# Tuning a miniprotein against a VOC domain protein

The target is a VOC domain-containing protein, from the vicinal oxygen chelate family. The binder is a helical miniprotein of 68 residues.

Target sequence: MSSSTPKFLSVAPVFSTTDLDRWLNHYKALGFAIRHHGDIYGFATRENVSIHVLVNANHDPLTTAGCAYIYVDDAKALHQAWSAVETGRNVAPVDTDYGLCEGAHLDPDNNLIRYGSRLDVVPEKQ

Starting binder: MTREELIEKIEDFIRDFFKRRGNGHPSTAAVYDFWATLREANPSLSGISFLEFARLFNEVFDRLLREQ

The two are predicted to dock like this:
């Protein structure tokens, strides 16, 4: 018996770039499968995570950069893998007082990917 | 780094932002990048989470916006 209520299936943040091919090549280096849609839109997909990008000639890293949070199984392993990529900037994961080990990646357009994996033991916050 | 010195760094960032952009607020990514960069250069800030930094940043931002 099927429901007539619409269901949410997934979400894909849409980032901005001034250079579609540079953005896509960067995400390919991060381990995403990439695809163009025309000359102003792209996709980066890895497992069940998808990130889109729109070309914006007026993109300003200080104002129009996007942000997404991705839950991963091992933030420290991801940091190790992504630290080998020559472009972008990585912030090493730290254990938080809310149960996550969290790191981050800034792509060449300054779009922010925060990511976190669960801790076995939650540090006590003072 | 003292809290007063941190506030001064935040003020400098915001004043420079106003000069270049007029109004508006920096993106979350820009605030995060600023926080991460300050911590990298100042190990004494290692105890400040991004959420704590963002709260302070916004308090300073709101104050400076009201002054100008």
């Amino acid at each position: 018996m099927s429901s007539s209520t619409p269901k949410f299936l997934s979400v894909a943040p849409v980032f901005s770039t001034t250079d579609l091919d540079r953005w896509l090549n960067h995400y390919k280096a991060l381990g995403f499968a990439i695809r163009h849609h025309g000359d102003i839109y792209g996709f980066a997909t890895r497992e069940n995570v998808s990130i889109h990008v729109l070309v914006n000639a007026n993109h300003d890293p200080l104002t129009t950069a996007g942000c997404a949070y991705i839950y991963v199984d091992d933030a420290k392993a991801l940091h190790q893998a992504w630290s080998a990529v020559e472009t972008g900037r990585n912030v090493a994961p730290v254990d938080t007082d809310y149960g996550l080990c969290e790191g981050a990646h800034l792509d060449p357009d300054n779009n922010l990917i925060r990511y976190g994996s669960r801790l076995d033991v939650v540090p006590e916050k003072q | 780094m003292t809290r007063e010195e941190l506030i001064e760094k935040i003020e400098d960032f915001i004043r420079d932002f106003f000069k270049r952009r007029g109004n508006g607020h920096p993106s979350t990514a820009a605030v995060y990048d600023f926080w991460a960069t300050l911590r990298e250069a100042n190990p004494s800030l290692s105890g400040i989470s991004f959420l704590e930094f963002a709260r302070l940043f916004n308090e300073v931002f709101d104050r400076l916006l009201r002054e100008q």

The site combines a loop running from Asp60 to Gly66 with strands carrying Cys67, Arg89, Val91, Val94, Ala104, Leu106, Leu112 and Arg114. Asp97 and Tyr98 lie in another loop. Throughout this post, residues numbered 60 or higher are the target's, and lower numbers are the binder's.

Every structure and binding effect here is a computed estimate, and none has been measured. Each candidate is compared with the working design, the best one so far.

## 1. A30L, Y32F and T37G

All three positions are in helix 2. Ala30 rests on the target's Leu62, Tyr32 lies across Ala104, Leu112 and Arg114, and Thr37 grazes Arg89. Does this candidate gain or lose predicted affinity?

It loses a great deal, and no reliable bound arrangement emerges. Added bulk, a missing hydroxyl or a helix-loosening glycine could each be responsible.

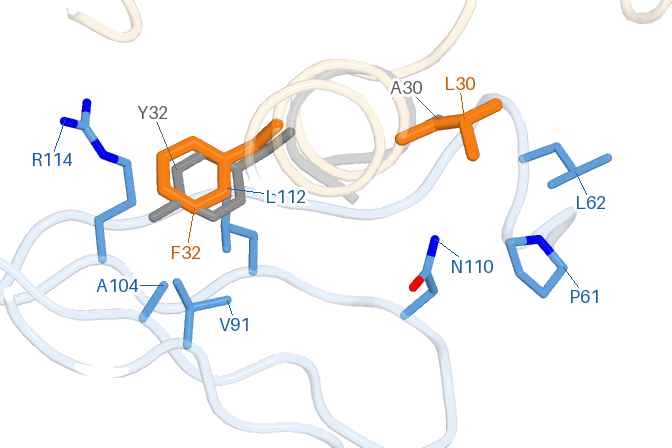
Y32F and A30L near Leu62, Ala104, Leu112 and Arg114, with old side chains gray, new ones orange and target residues blue. Each close-up shows one of several predicted models, with close polar atoms joined by dashes; only those that persist from model to model count as bonds in the text.

## 2. A30M and E40M

Ala30 touches Leu62, while Glu40, farther along helix 2, forms a salt bridge with Arg89. What verdict would you give two methionines here?

Strongly unfavourable: predicted binding plunges, and the binder's placement is uncertain. Methionine cannot replace the charge pairing, and it may be too long for position 30.

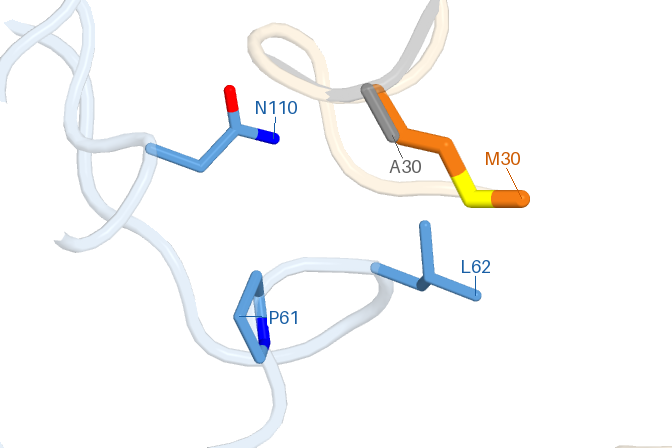
A30M beside the target's Pro61, Leu62 and Asn110.

## 3. R21K, D33N and L51G

Arg21 in helix 1 pairs with Asp60 and touches Leu62. Asp33 in helix 2 pairs with Arg89 and touches Leu106. Leu51 in helix 3 has no lasting target contact. Would these mutations compromise the hold?

Unlikely; the predicted hold stays about the same. Lys21 keeps the salt bridge and leans on Thr63. Asn33 stays against Leu106 and hydrogen-bonds to Arg89, including through backbone, which may make up for the lost charge. Ser27 adds a hydrogen bond to Pro61's backbone.

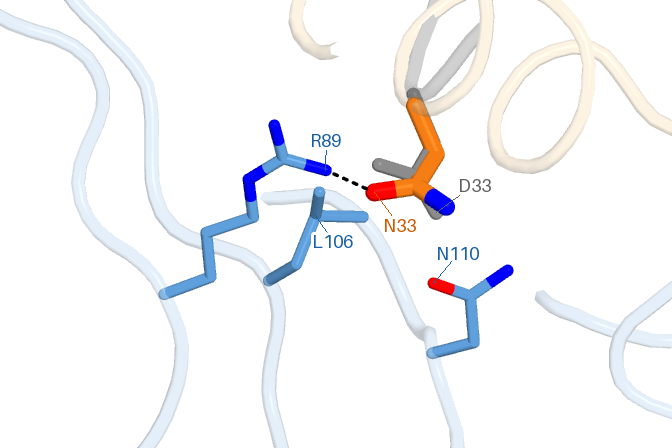
D33N with the target's Arg89, Leu106 and Asn110.

## 4. L51R

The working design is still the starting sequence, with Leu51 off the interface. Does arginine there raise or lower predicted affinity?

Neither; it is essentially unchanged. Arg51 finds no consistent partner either, which probably explains the indifference.

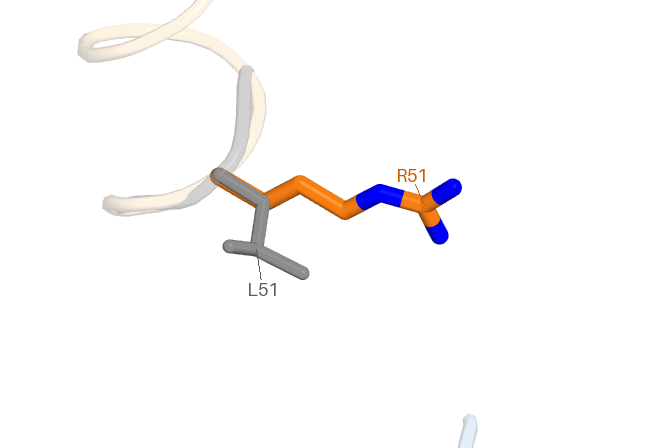
L51R, with no target residue near enough to draw.

## 5. T28E

Thr28, early in helix 2, sits against Cys67. How would you judge glutamate in its place?

Neutral; predicted binding is flat. Glu28 keeps the Cys67 contact and forms a salt bridge with Arg114, while Ala29 meets Leu112. The cost of pulling charged groups out of water may cancel the benefit.

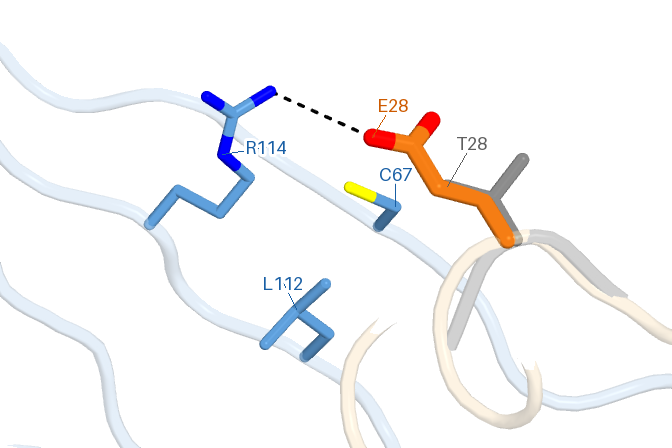
T28E among the target's Cys67, Leu112 and Arg114.

## 6. R21K, D33N and L51R

Arg21 and Asp33 hold their salt bridges with Asp60 and Arg89, and Leu51 has no regular partner. Is this combination likely to weaken the grip?

No, the modelled grip tightens, and this becomes the working design. Lys21, Asn33 and Ser27 behave as in candidate 3, and Phe17 leaves Leu62, but Arg51 now lies against Tyr98. Arginine's flat, charged tip suits an aromatic ring. Since neither L51R alone nor the other two with Gly51 helped, the gain seems to need the combination.

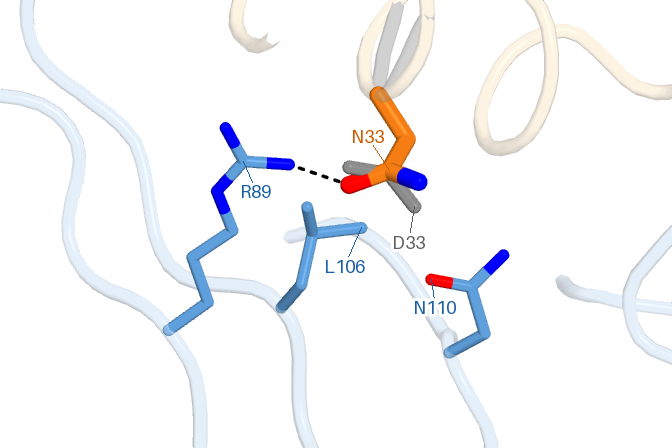
D33N next to the target's Arg89, Leu106 and Asn110.

## 7. T28E on the updated design

Thr28 still touches Cys67. Does glutamate gain or lose predicted affinity in this setting?

Again it makes no real difference. The Cys67 contact stays and the Arg114 salt bridge reappears, so an attractive-looking charge pair has now gone unrewarded in two backgrounds.

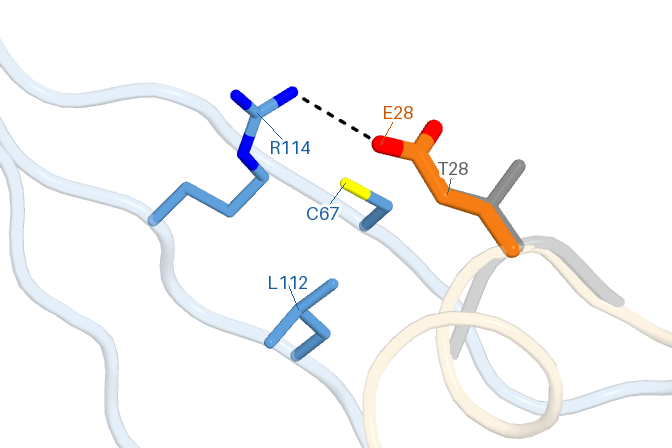
T28E with the target's Cys67, Leu112 and Arg114.

## 8. S27A and I48M

Ser27, in the loop before helix 2, touches Thr63 and hydrogen-bonds to the backbone at Pro61 and Leu62. Ile48, in a later loop, has no stable target contact. What is your verdict?

Favourable; predicted binding rises, and both mutations are carried forward. Ala27 gives up the hydroxyl's bonds but keeps Thr63 and a backbone-to-backbone hydrogen bond with Leu62. Phe17 returns to Leu62, while Met48 stays off the interface. A methyl group may fit the target's loop more comfortably, though either mutation could supply the gain.

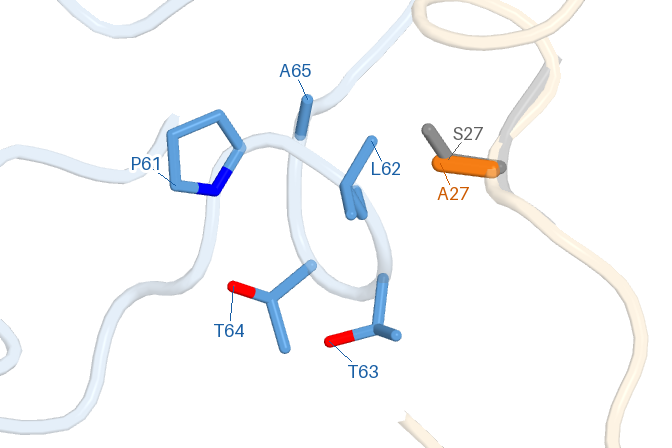
S27A along the target's loop from Pro61 to Ala65.

## 9. A27N

Ala27 has that backbone bond to Leu62 and rests on Thr63. Would asparagine compromise the hold?

Yes, the predicted hold weakens severely. Yet Asn27 keeps those contacts, presses on Leu62 and adds hydrogen bonds to the backbones of Thr63 and Ala65. The contacts don't explain the drop; perhaps the larger side chain strains the fit.

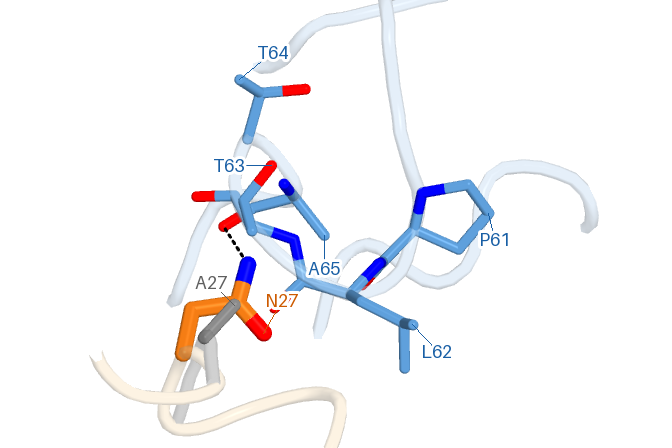
A27N beside the target's Leu62, Thr63 and Ala65.

## 10. K21P, A27Y and A30K

Lys21 pairs with Asp60, and it now touches Leu62, as do Ala27 and Ala30. Does predicted affinity go up or down?

Far down, with no dependable bound structure. Proline removes the charge and can disrupt helix 1, while tyrosine and lysine may both crowd the target's loop.

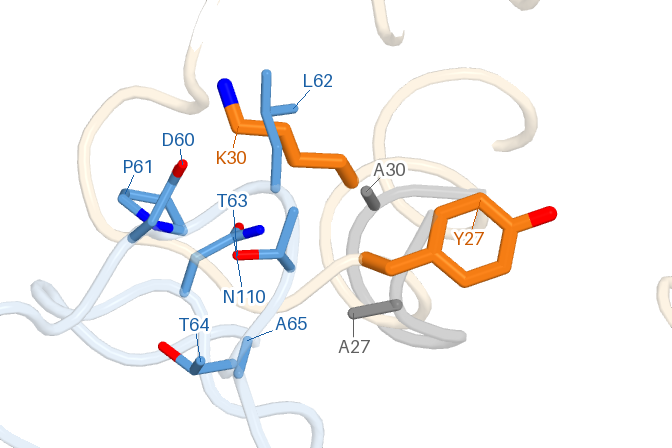
A27Y and A30K, overlaid on the earlier design's pose, near the target's Asp60 to Ala65 and Asn110.

## 11. K21R and E40F

Lys21 and Glu40 form salt bridges with Asp60 and Arg89, respectively. How do you rate this pair?

Unfavourable; predicted binding falls. Arg21 preserves its bridge and touches Thr63, but Phe40 makes no sustained contact. Losing the acid opposite Arg89 is the likelier cause, although it isn't tested alone.

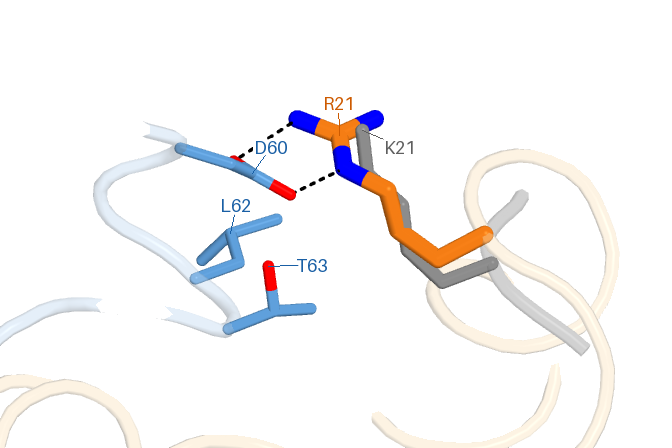
K21R with the target's Asp60, Leu62 and Thr63.

## 12. A27S, A30V and E52I

Both alanines meet Leu62, and Glu52 in helix 3 sits near the similarly charged Asp97. Would these mutations loosen the hold?

Yes, the predicted loss is large. Ile52 removes the charge clash and Val30 still touches Leu62, but Ser27 retains only Thr63, and Arg51 leaves Tyr98. Serine made the backbone bond to Leu62 in earlier designs, so branched Val30 may be pushing the loop away.

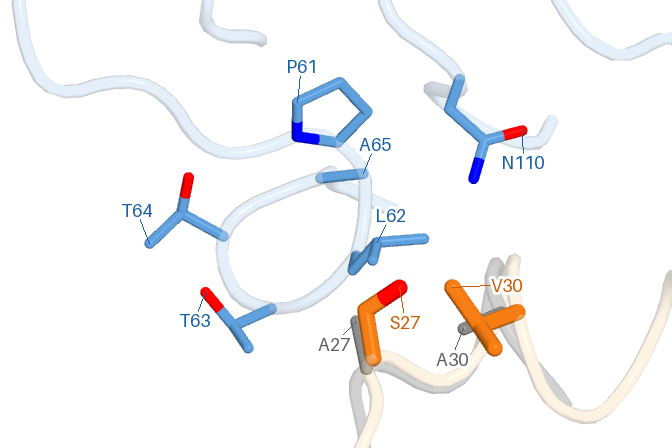
A27S and A30V near the target's Pro61 to Ala65 and Asn110.

## 13. A27I

Ala27 lies against Thr63, its backbone bonded to Leu62. Does isoleucine win or lose predicted affinity?

It loses heavily. Ile27 touches Leu62, Thr63 and Ala65, but the backbone bond disappears, Phe17 leaves Leu62 and Ala29 meets Asn110. With polar asparagine and greasy isoleucine both faring badly, size looks like the shared problem.

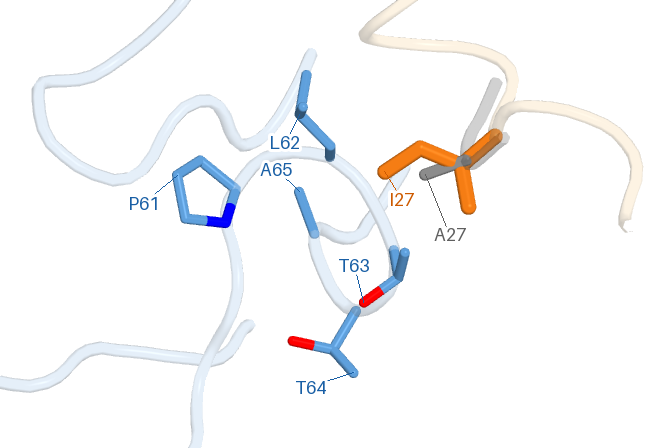
A27I against the target's Leu62, Thr63 and Ala65.

## 14. A30L

Ala30 presents just a methyl group to Leu62. What verdict does leucine get on its own?

Very unfavourable; computed binding drops sharply. Leu30 still contacts Leu62, but Phe17 loses it and Ala29 meets Asn110, as with A27I. Extra bulk probably shifts how the binder sits, which could also account for candidate 1.

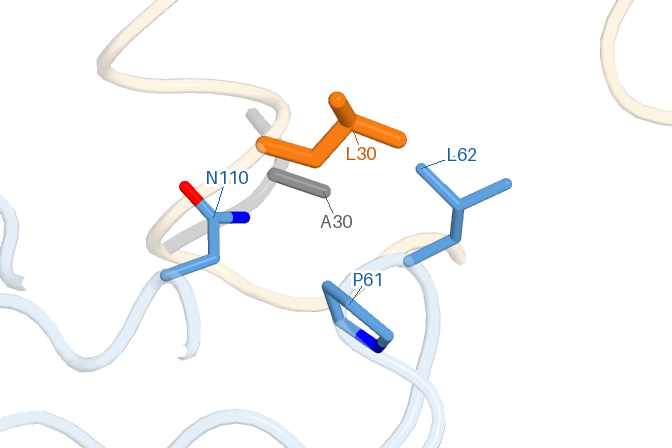
A30L beside the target's Pro61, Leu62 and Asn110.

## 15. A27K, A30V and Y32L

The alanines sit against the Leu62 loop, while Tyr32 covers Val91, Ala104, Leu112 and Arg114. Is the hold likely to suffer?

Yes, it is predicted to weaken. Val30 keeps Leu62, but Lys27 loses the backbone bond, Leu32 misses Val91, and Phe17 leaves both Leu62 and Thr63. Thr28 gains Leu112, and Ala29 and Asn33 reach Asn110. The binder seems to resettle, without recovering what it loses.

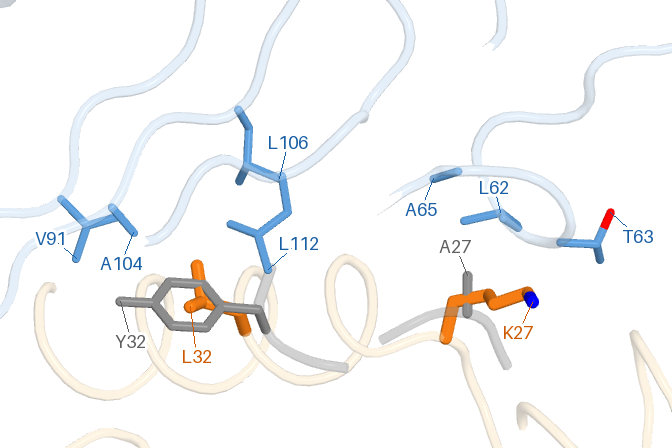
Y32L and A27K with the target's Leu62, Thr63, Val91, Ala104 and Leu112.

## 16. K21H and R39Y

Lys21 pairs with Asp60 and touches Leu62, and Arg39 in helix 2 lies on Val94. Does this candidate gain or lose predicted affinity?

It loses. His21 touches Leu62 and Thr63 but, being mostly uncharged, offers Asp60 only a hydrogen bond. Tyr39 loses Val94. Glu52 moves away from Asp97, while Arg51 approaches the like-charged Arg114. Either mutation could be costly.

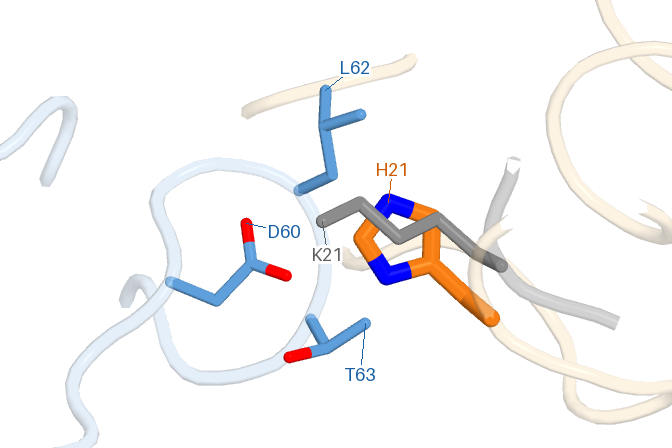
K21H near the target's Asp60, Leu62 and Thr63.

## 17. A29T and Y32W

Ala29 in helix 2 brushes Ala65, Gly66, Leu106, Asn110 and Leu112. Tyr32 spans Val91, Ala104, Leu112 and Arg114. What is your call?

Strongly unfavourable for predicted binding, with no trustworthy placement. Both mutations enlarge side chains facing the target, so overcrowding is plausible, from either or both.

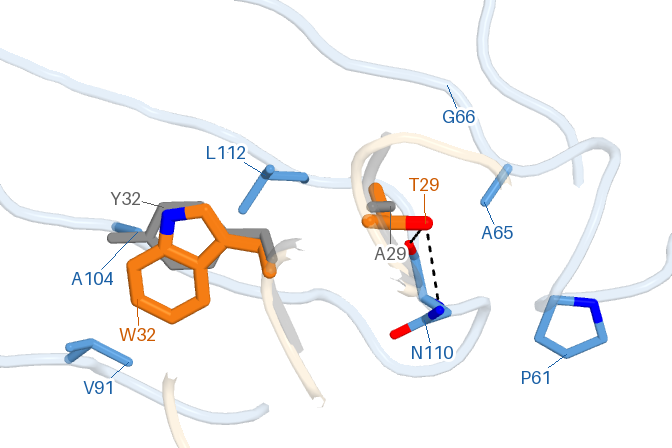
A29T and Y32W near the target's Ala65, Gly66, Val91, Ala104, Asn110 and Leu112.

## 18. W35Y

Trp35 in helix 2 has no persistent contact with the target. Would tyrosine compromise the hold?

Unlikely; the predicted hold tightens, and the mutation is kept. Tyr35 only skims Val94, but Phe50 now settles on Arg114, while Phe17 leaves Leu62. The benefit may be indirect, with the smaller ring letting helix 3 sit better.

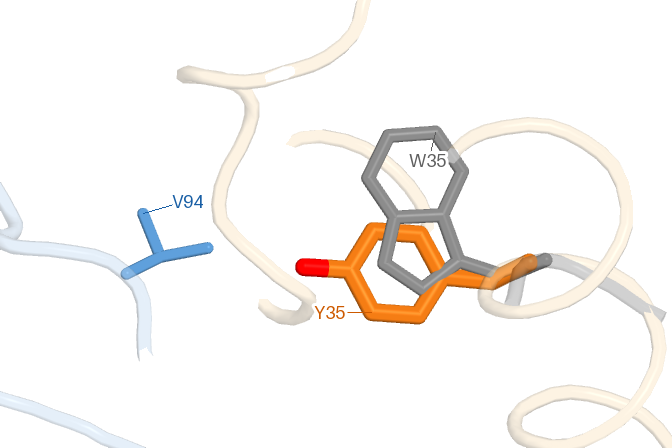
W35Y beside the target's Val94.

## What this target wants

The best design carries R21K, S27A, D33N, W35Y, I48M and L51R. Its predicted binding is far better than the starting design's, and its interface is modelled with confidence.

Final binder: MTREELIEKIEDFIRDFFKRKGNGHPATAAVYNFYATLREANPSLSGMSFREFARLFNEVFDRLLREQ

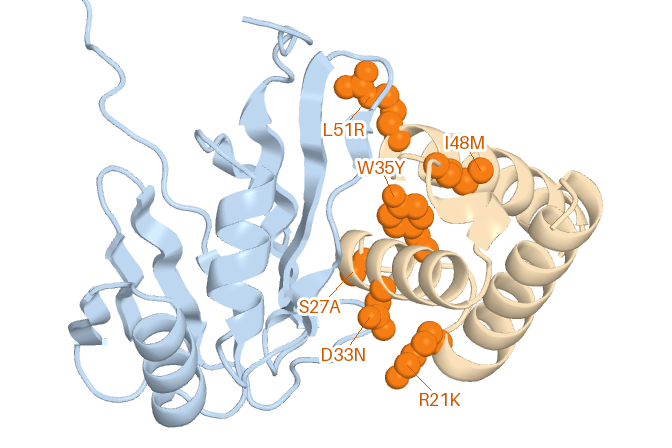
The final complex, with the target pale blue, the binder pale orange and side chains that differ from the start as orange spheres.

At the target's Leu62 loop, the predictions favor small side chains: alanine at 27, with its backbone bonded to Leu62, and alanine at 30. Nearby, Phe17 rests on Thr63, and position 21 appears to want lysine or arginine for Asp60.

Across the strands, they favor Tyr32 on the patch around Ala104 and Leu112, with Asn33, Thr37 and Glu40 as polar partners for Arg89, and Arg39 on Val94. Support for these comes from contacts and combined mutations. Tyrosine beats tryptophan at 35 on its own, bringing Phe50 against Arg114, while Arg51 on Tyr98 helps only in combination.

Above all, the predictions argue against enlarging positions 27 and 30. They also suggest caution about adding bulk at 29 or 32, or removing the charges at 21 and 40. Extra contacts are no guarantee: Glu28's salt bridge brings no predicted gain, and Asn27's added hydrogen bonds come with a large predicted loss.